Reading a nanobody interface on chorismate mutase, one mutation at a time

The target is chorismate mutase from Cyanophyceae, possibly one domain of it: MKDIKYFRQEIDILDETLVKILVKRFDICRQVGIYKKKVGMPVMQPERVKAVKEKCAKLGEKHGINPDFLRQLYELIIFETCQLEEQLFQDFNIREKSATNSSKNGERDSLLVESMRQNSC
The binder is a nanobody, which starts from this sequence: QVQLQESGGGSVQAGGSLRLSCVASGSTSSINFTDWYRQAPGKQRELVAGIINNGVPVYGDFVKGRFTISRDNAKNTVYLQMDSLKPEDTAVYYCAAEIIHRTNTLDIYWGHGTQVTVSS

Folding the sequences together gives this model.
């Protein structure tokens, strides 16, 4: 029992690193969400989602991690990032509307916002 | 707390060129996107171009390769090079800076605008 504290401390350090990596990943995904809005891409990118999950599953298998566990882990991560991007789509539309009342392809404020809200990852 | 100063507007003949500048001050390291919008009389404001912090540009469809957005990080300045100008490009051009927060919120800061007038 005395030695369990050493292992718990090592795990705590790794958990902090893992959370910091997720924070960085989320920062990038928020920028991607705004980029998607500017170029007229939907938040949901089904083929990209599938590709990321399979890539990470194969990487895990190469390093001795269960690939099905990694598919499930990345399902959760991607779901969270899609929710973040959807909210930013709404926020971007509101702030752009309050300042300019215009859009690139003719303003469709209410319709565009509603459509993007329904199109989660 | 970002302030934007636009410059470089003016009058030119059709086919001419202008270079707009947007100088940012304040919390500039937090800026994720810097954009140019334009608004012609009687029309809605529309995106002309945008640039991500890493220099990836985005253009409105009407640009059709005539405009180029660029950034000078050392000067905190974003440029819009406008070539082959048409009378339809006559508008007030606005610089905007966008900050995306980890609280999943967005702030947009606007400049005062600079007039571009293209004569036939």
């Amino acid at each position: 029992m005395k030695d369990i504290k050493y292992f718990r401390q090592e795990i705590d350090i790794l958990d902090e690193t893992l959370v910091k990596i997720l924070v960085k990943r989320f920062d990038i995904c928020r920028q991607v969400g705004i980029y998607k809005k500017k170029v007229g891409m939907p938040v949901m990118q089904p083929e990209r989602v599938k590709a990321v999950k399979e890539k990470c599953a194969k990487l895990g298998e190469k390093h001795g991690i269960n690939p099905d566990f990694l598919r499930q882990l990345y399902e959760l991560i991607i779901f969270e990032t899609c929710q973040l991007e959807e909210q930013l789509f709404q926020d971007f539309n509101i702030r752009e509307k309050s300042a300019t009342n215009s859009s690139k392809n003719g303003e469709r404020d209410s319709l565009l916002v509603e459509s993007m809200r329904q199109n989660s990852c | 707390q970002v302030q934007l100063q636009e410059s470089g507007g003016g009058s030119v003949q059709a086919g001419g060129s202008l270079r707009l500048s947007c100088v940012a001050s304040g919390s500039t390291s937090s800026i994720n996107f810097t954009d140019w919008y334009r608004q012609a009389p009687g029309k809605q404001r529309e995106l002309v171009a945008g640039i991500i912090n890493n220099g990836v540009p985005v253009y409105g469809d009407f640009v059709k390769g005539r405009f180029t957005i660029s950034r000078d990080n050392a000067k905190n300045t974003v440029y819009l090079q406008m070539d082959s100008l048409k009378p339809e490009d006559t508008a007030v051009y606005y610089c905007a800076a966008e900050i995306i927060h980890r609280t999943n919120t967005l702030d947009i800061y606007w400049g005062h605008g600079t007039q571009v007038t293209v004569s036939s």
Every complex structure here is a computed model, and every outcome is a judgment made from such models, not a laboratory measurement.

The first candidate carries N104D, in the binder's CDR3 loop (residues are numbered sequentially along each chain). It is inferior by the score, so the starting design remains the current lead. In the lead, N104 hydrogen-bonds to target R30 and to the backbone of target L84, and it also rests against L84 and L88. In the shifted model, D104 loses all of these and instead touches F92 and pairs backbone to backbone with N93. An acid might be expected to suit R30, but no such contact forms. The loss of the asparagine's hydrogen bonds probably matters more.

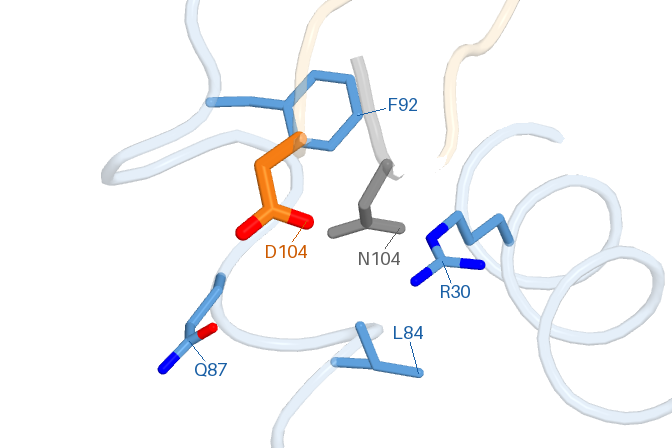
N104D in close-up, with the old side chain in gray, the new one in orange and target residues R30, L84, Q87 and F92 in blue. Each close-up shows one of several predicted models, with close polar atoms joined by dashes; the text goes by what most predictions agree on, which may be fewer bonds.

Next comes V56I, in CDR2. It is expected to make almost no difference, and the current lead stays. Neither valine nor isoleucine holds a steady contact with the target. The mutation adds only a little greasy bulk at a spot that the target hardly reaches, which probably explains the flat result.

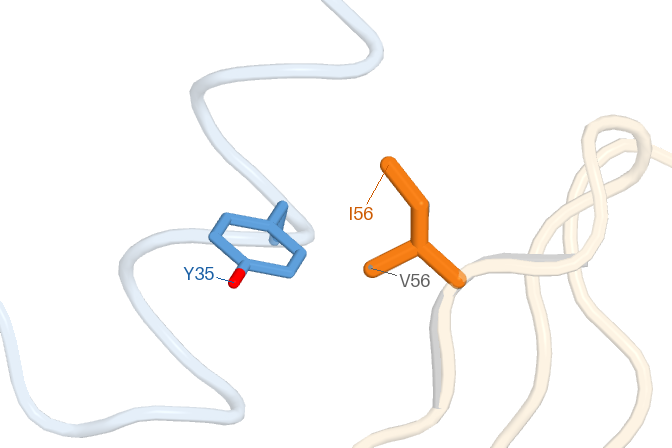
V56I in close-up, with target residue Y35.

The third candidate joins two mutations, V58W in CDR2 + T105L in CDR3. It is predicted to destabilize the complex, and the starting design still leads. V58 lies against target Y35, K38 and V39, while W58 keeps only Y35 and K38. T105 has just a glancing contact with L88 and D91, and L105 moves onto N93 and R95. The pose shifts, and N104 loses its hydrogen bond to R30. Because the two mutations arrive together, the result can't be pinned on either.

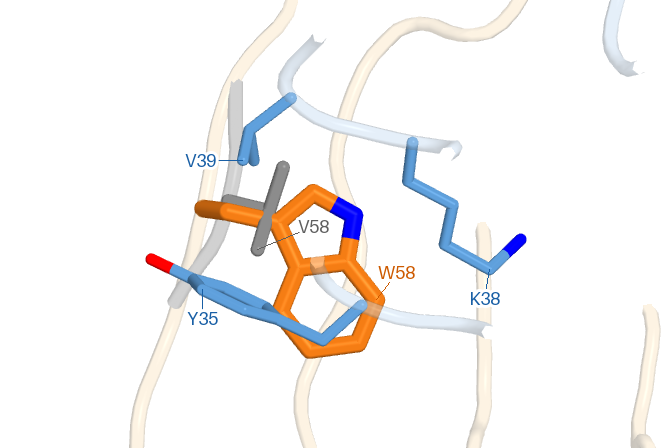
V58W in close-up, with target residues Y35, K38 and V39.

V58Y puts a different aromatic residue at the same CDR2 position. This candidate is superior by the score and becomes the current lead. Y58 still lies against target Y35 and K38, and it gains a hydrogen bond to K38 that valine can't make. A ring with a polar hydroxyl plausibly suits this mixed surface of tyrosine and lysine. The pose also shifts, so the new bond may not be the whole story.

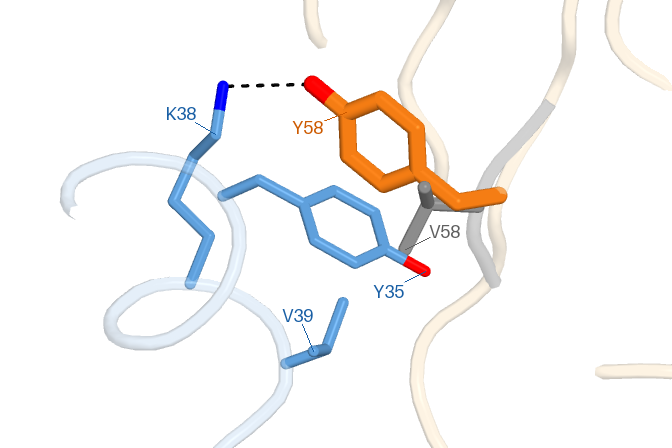
V58Y in close-up, with target residues Y35, K38 and V39.

D35W, in CDR1, is tried on the V58Y lead. It is expected to hurt, and the lead is unchanged. D35 forms a salt bridge with target K38. W35 covers Y35 and K38 with its large ring but has no charge to offer the lysine, and Y58 loses its contacts with K38 as well. The missing negative charge is a likely reason for the drop.

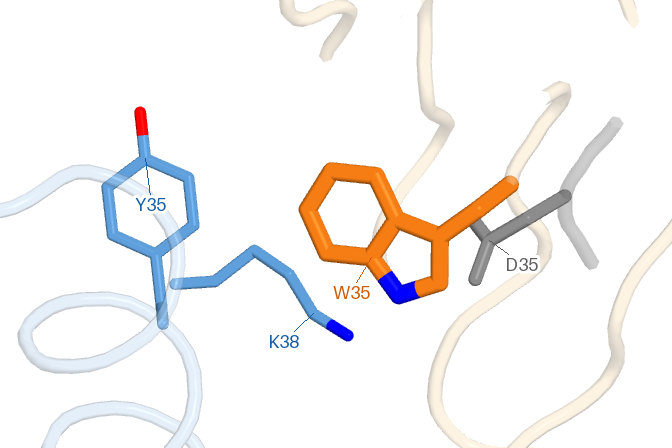
D35W in close-up, with target residues Y35 and K38.

I108V is a small trim near the end of CDR3. It scores level with the current lead, which is kept. Residue 108 pairs backbone to backbone with target R95 and K97 before and after the mutation, and V108 also touches E96 and L112. Since the two side chains are so alike, a near-tie is unsurprising.

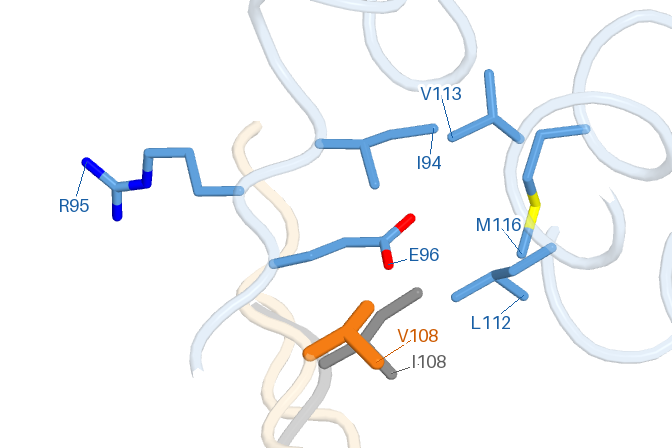
I108V in close-up, with target residues I94, R95, E96, L112, V113 and M116.

I108E places an acid at that same position. It too is predicted to leave the complex about as stable as before, and the current lead stays. The backbone pairing with R95 and K97 disappears in a shifted pose, and E108 rests against target F92 instead. Y58 loses its hydrogen bond to K38 while the binder's Y37 gains one. These exchanges may roughly cancel, though the contacts don't settle the matter.

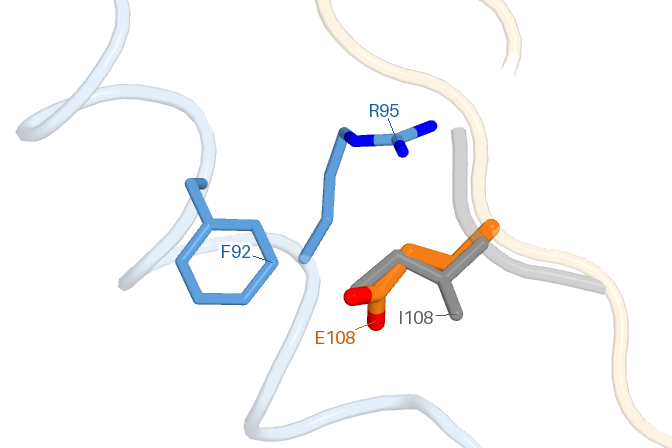
I108E in close-up, with target residues F92 and R95.

L106P falls in the middle of the CDR3 contact. It is far inferior by the score, and the current lead stands. L106 pairs through its backbone with target N93 and R95, and its side chain sits against I94. With proline, the model no longer places this residue reliably, so its new contacts can't be read. Proline has no backbone N–H to give to a hydrogen bond and it stiffens the chain, either of which could upset this stretch.

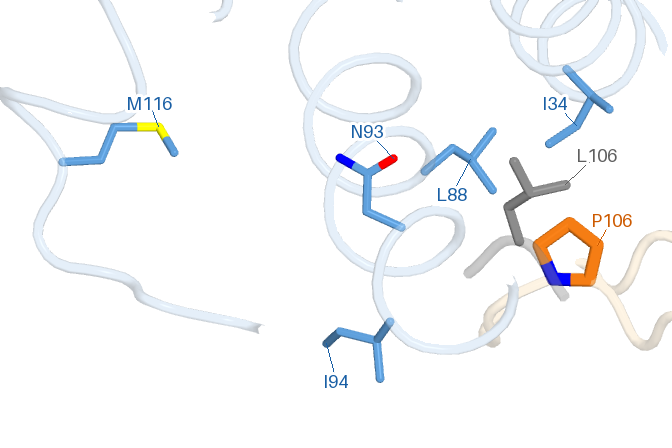
L106P in close-up, with target residues I34, L88, N93, I94 and M116.

D107L changes the neighboring CDR3 residue. It is expected to hurt, and the lead doesn't change. D107 makes a salt bridge with target R95 and touches K97. L107 still leans on R95 but can't pair with its charge. Losing an acid beside two basic residues is a reasonable explanation.

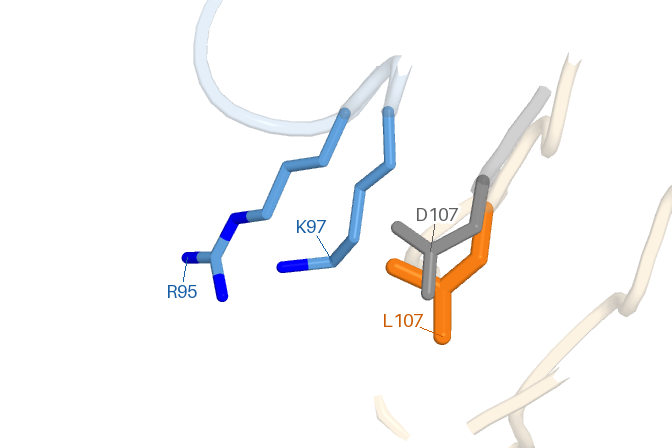
D107L in close-up, with target residues R95 and K97.

D35E returns to CDR1 and keeps the acid while lengthening its side chain. It comes out about even by the score, and the current lead is retained. E35 holds both the packing and the salt bridge with target K38. Elsewhere, Y58 gives up its hydrogen bond to K38 and Y37 picks one up. Set beside D35W, this suggests that the negative charge counts for more here than the exact length.

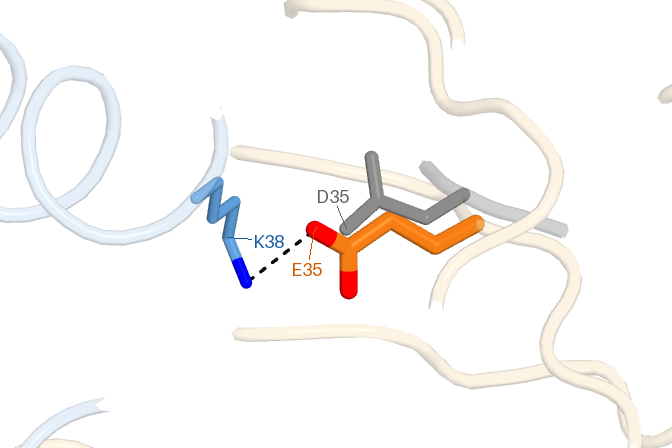
D35E in close-up, with target residue K38.

L106F brings an aromatic ring to the center of CDR3. It is predicted to stabilize the complex and becomes the current lead, now carrying V58Y and L106F. L106 touches only target I94 with its side chain. In a shifted pose, F106 reaches I34, L88, D91, F92 and R95, although the backbone pairing with N93 and R95 is gone and N104 loses its hydrogen bond to R30. The broader greasy contact probably outweighs those losses.

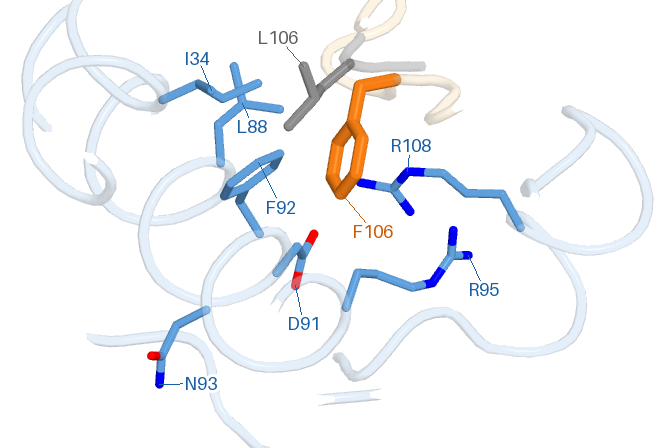
L106F in close-up, with target residues I34, L88, D91, F92, N93, R95 and R108.

The next candidate combines D107L + I108Q, side by side in CDR3. It is far inferior by the score, and the current lead holds. In this lead D107 has no steady target contact, while I108 lies against target F92 and R95. After the change, L107 and Q108 both just graze R95. Y37 also loses its contacts with E96, and E98 its contact with F92. Weaker packing around F92 may contribute, but the pair can't be separated.

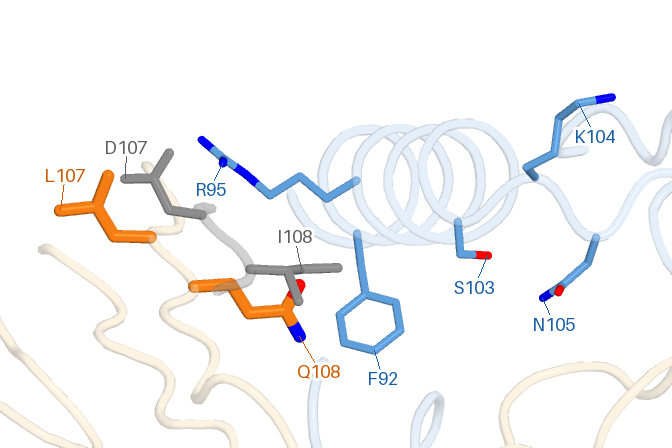
D107L and I108Q in close-up, with target residues F92, R95, S103, K104 and N105.

N32D in CDR1 + H101Y in CDR3 are tested together. The pair is expected to help, and it joins the current lead. N32 only rests against target Q31, whereas D32 hydrogen-bonds to it. Residue 101 stays at the edge of R30, whether histidine or tyrosine. Elsewhere, N53 gains a hydrogen bond to Q31 and N104 regains its bond to R30. The visible gains favor D32, but no candidate tests either mutation alone.

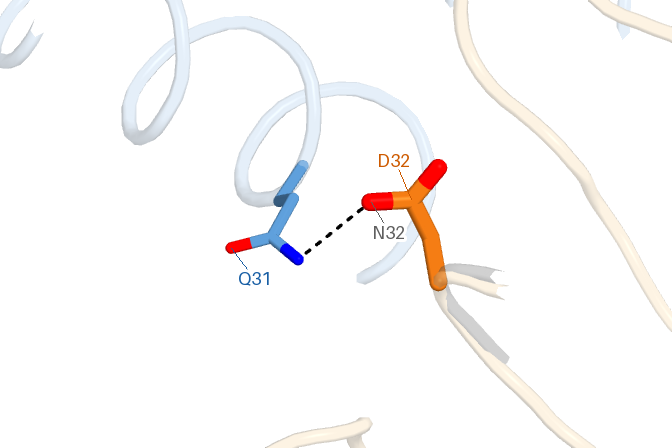
N32D in close-up, with target residue Q31.

F33L shrinks a CDR1 side chain. It is predicted to destabilize the complex strongly, and the lead stays. F33 spreads over target Q31, I34 and Y35, while L33 keeps only I34. Y37 also trades its contacts with E96 for a hydrogen bond to K38. Leucine is greasy but smaller and has no ring, so it probably covers this patch poorly.

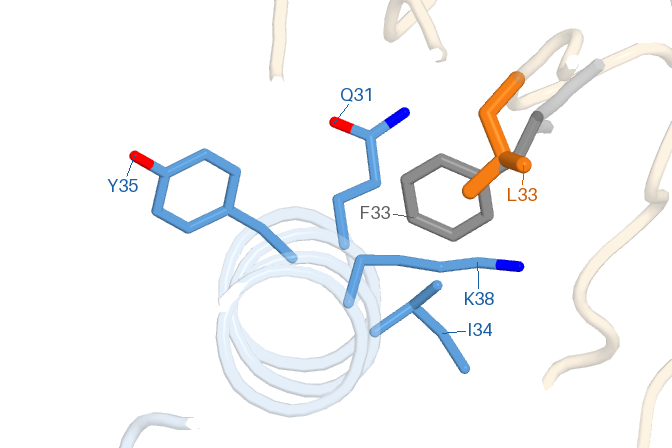
F33L in close-up, with target residues Q31, I34, Y35 and K38.

F106W enlarges the aromatic residue in CDR3. It is far inferior by the score, and the current lead is kept. W106 still touches target L88, D91, F92 and R95, and it even adds a hydrogen bond to D91 and a backbone one to R95. It loses I34, while Y37 lets go of E96 and E98 of F92 as the pose shifts. Tryptophan may be too bulky here, but the contacts at this position don't account for so large a drop.

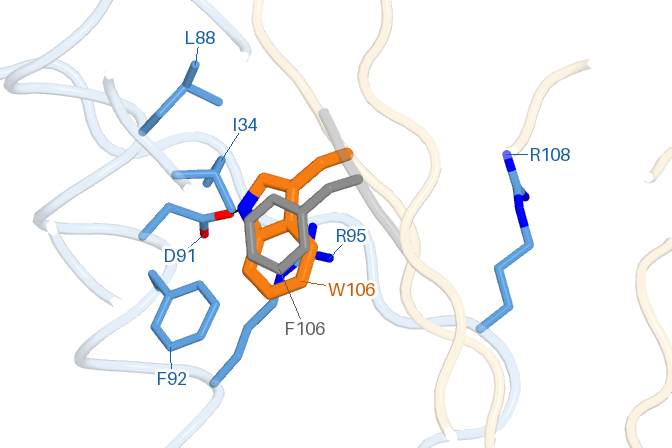
F106W in close-up, with target residues I34, L88, D91, F92, R95 and R108.

F33H keeps a ring at position 33 but makes it smaller and more polar. It is expected to hurt badly, and the lead is unchanged. Like leucine, H33 touches I34 but not Q31 or Y35. N104 also loses its bond to the L84 backbone. Together, the two replacements suggest that this patch wants a side chain both large and greasy.

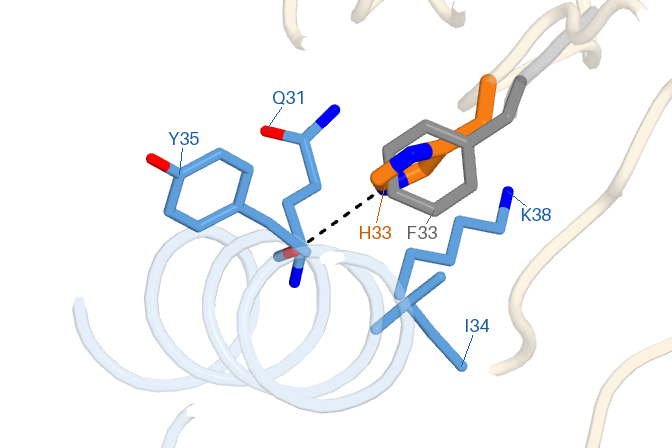
F33H in close-up, with target residues Q31, I34, Y35 and K38.

R102D + I108T changes two CDR3 positions at once. It is far inferior by the score, and the current lead stands. R102 forms a salt bridge with target D27, and its backbone hydrogen-bonds to R30. I108 covers F92 and R95. Neither new residue is placed reliably in the model. Putting an acid near D27 replaces attraction with likely repulsion, yet I108T may share the blame.

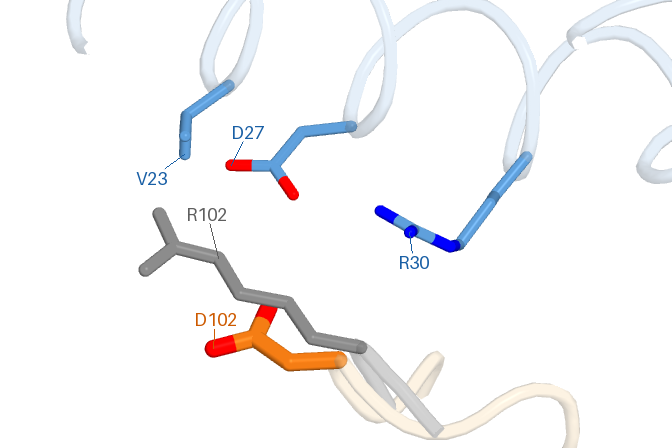
R102D in close-up, laid onto the earlier design's pose, with target residues V23, D27 and R30.

The overall best is thus the design carrying V58Y, L106F, N32D and H101Y, which is predicted to be far superior to the starting design: QVQLQESGGGSVQAGGSLRLSCVASGSTSSIDFTDWYRQAPGKQRELVAGIINNGVPYYGDFVKGRFTISRDNAKNTVYLQMDSLKPEDTAVYYCAAEIIYRTNTFDIYWGHGTQVTVSS

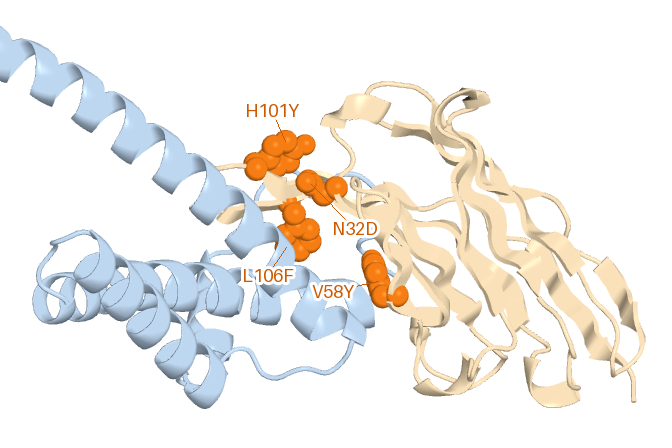
The whole final complex, with the target in pale blue, the binder in pale orange and the side chains that differ from the start as orange spheres.

What does this target want from a binder? The predictions favor a greasy core with charges matched around it. At 33, phenylalanine covers Q31, I34 and Y35, and both smaller replacements fare far worse. At 106, phenylalanine reaches I34, L88 and F92. Leucine is weaker there, while proline and tryptophan are best avoided.

Around the core, K38 favors an acid at 35, where aspartate and glutamate score alike, and tyrosine at 58. Asparagine at 104 serves R30 and L84 better than aspartate does. Arginine at 102 pairs with D27, and an acid there looks risky, though it was tested only alongside I108T. At 107, an acid was favored over leucine before L106F came in; afterward, leucine was tested only with I108Q. Position 108 tolerates valine or glutamate in the earlier lead, while glutamine and threonine appear only in poor pairs. Aspartate at 32 may help through Q31, but its share of the gain remains unseparated from that of H101Y.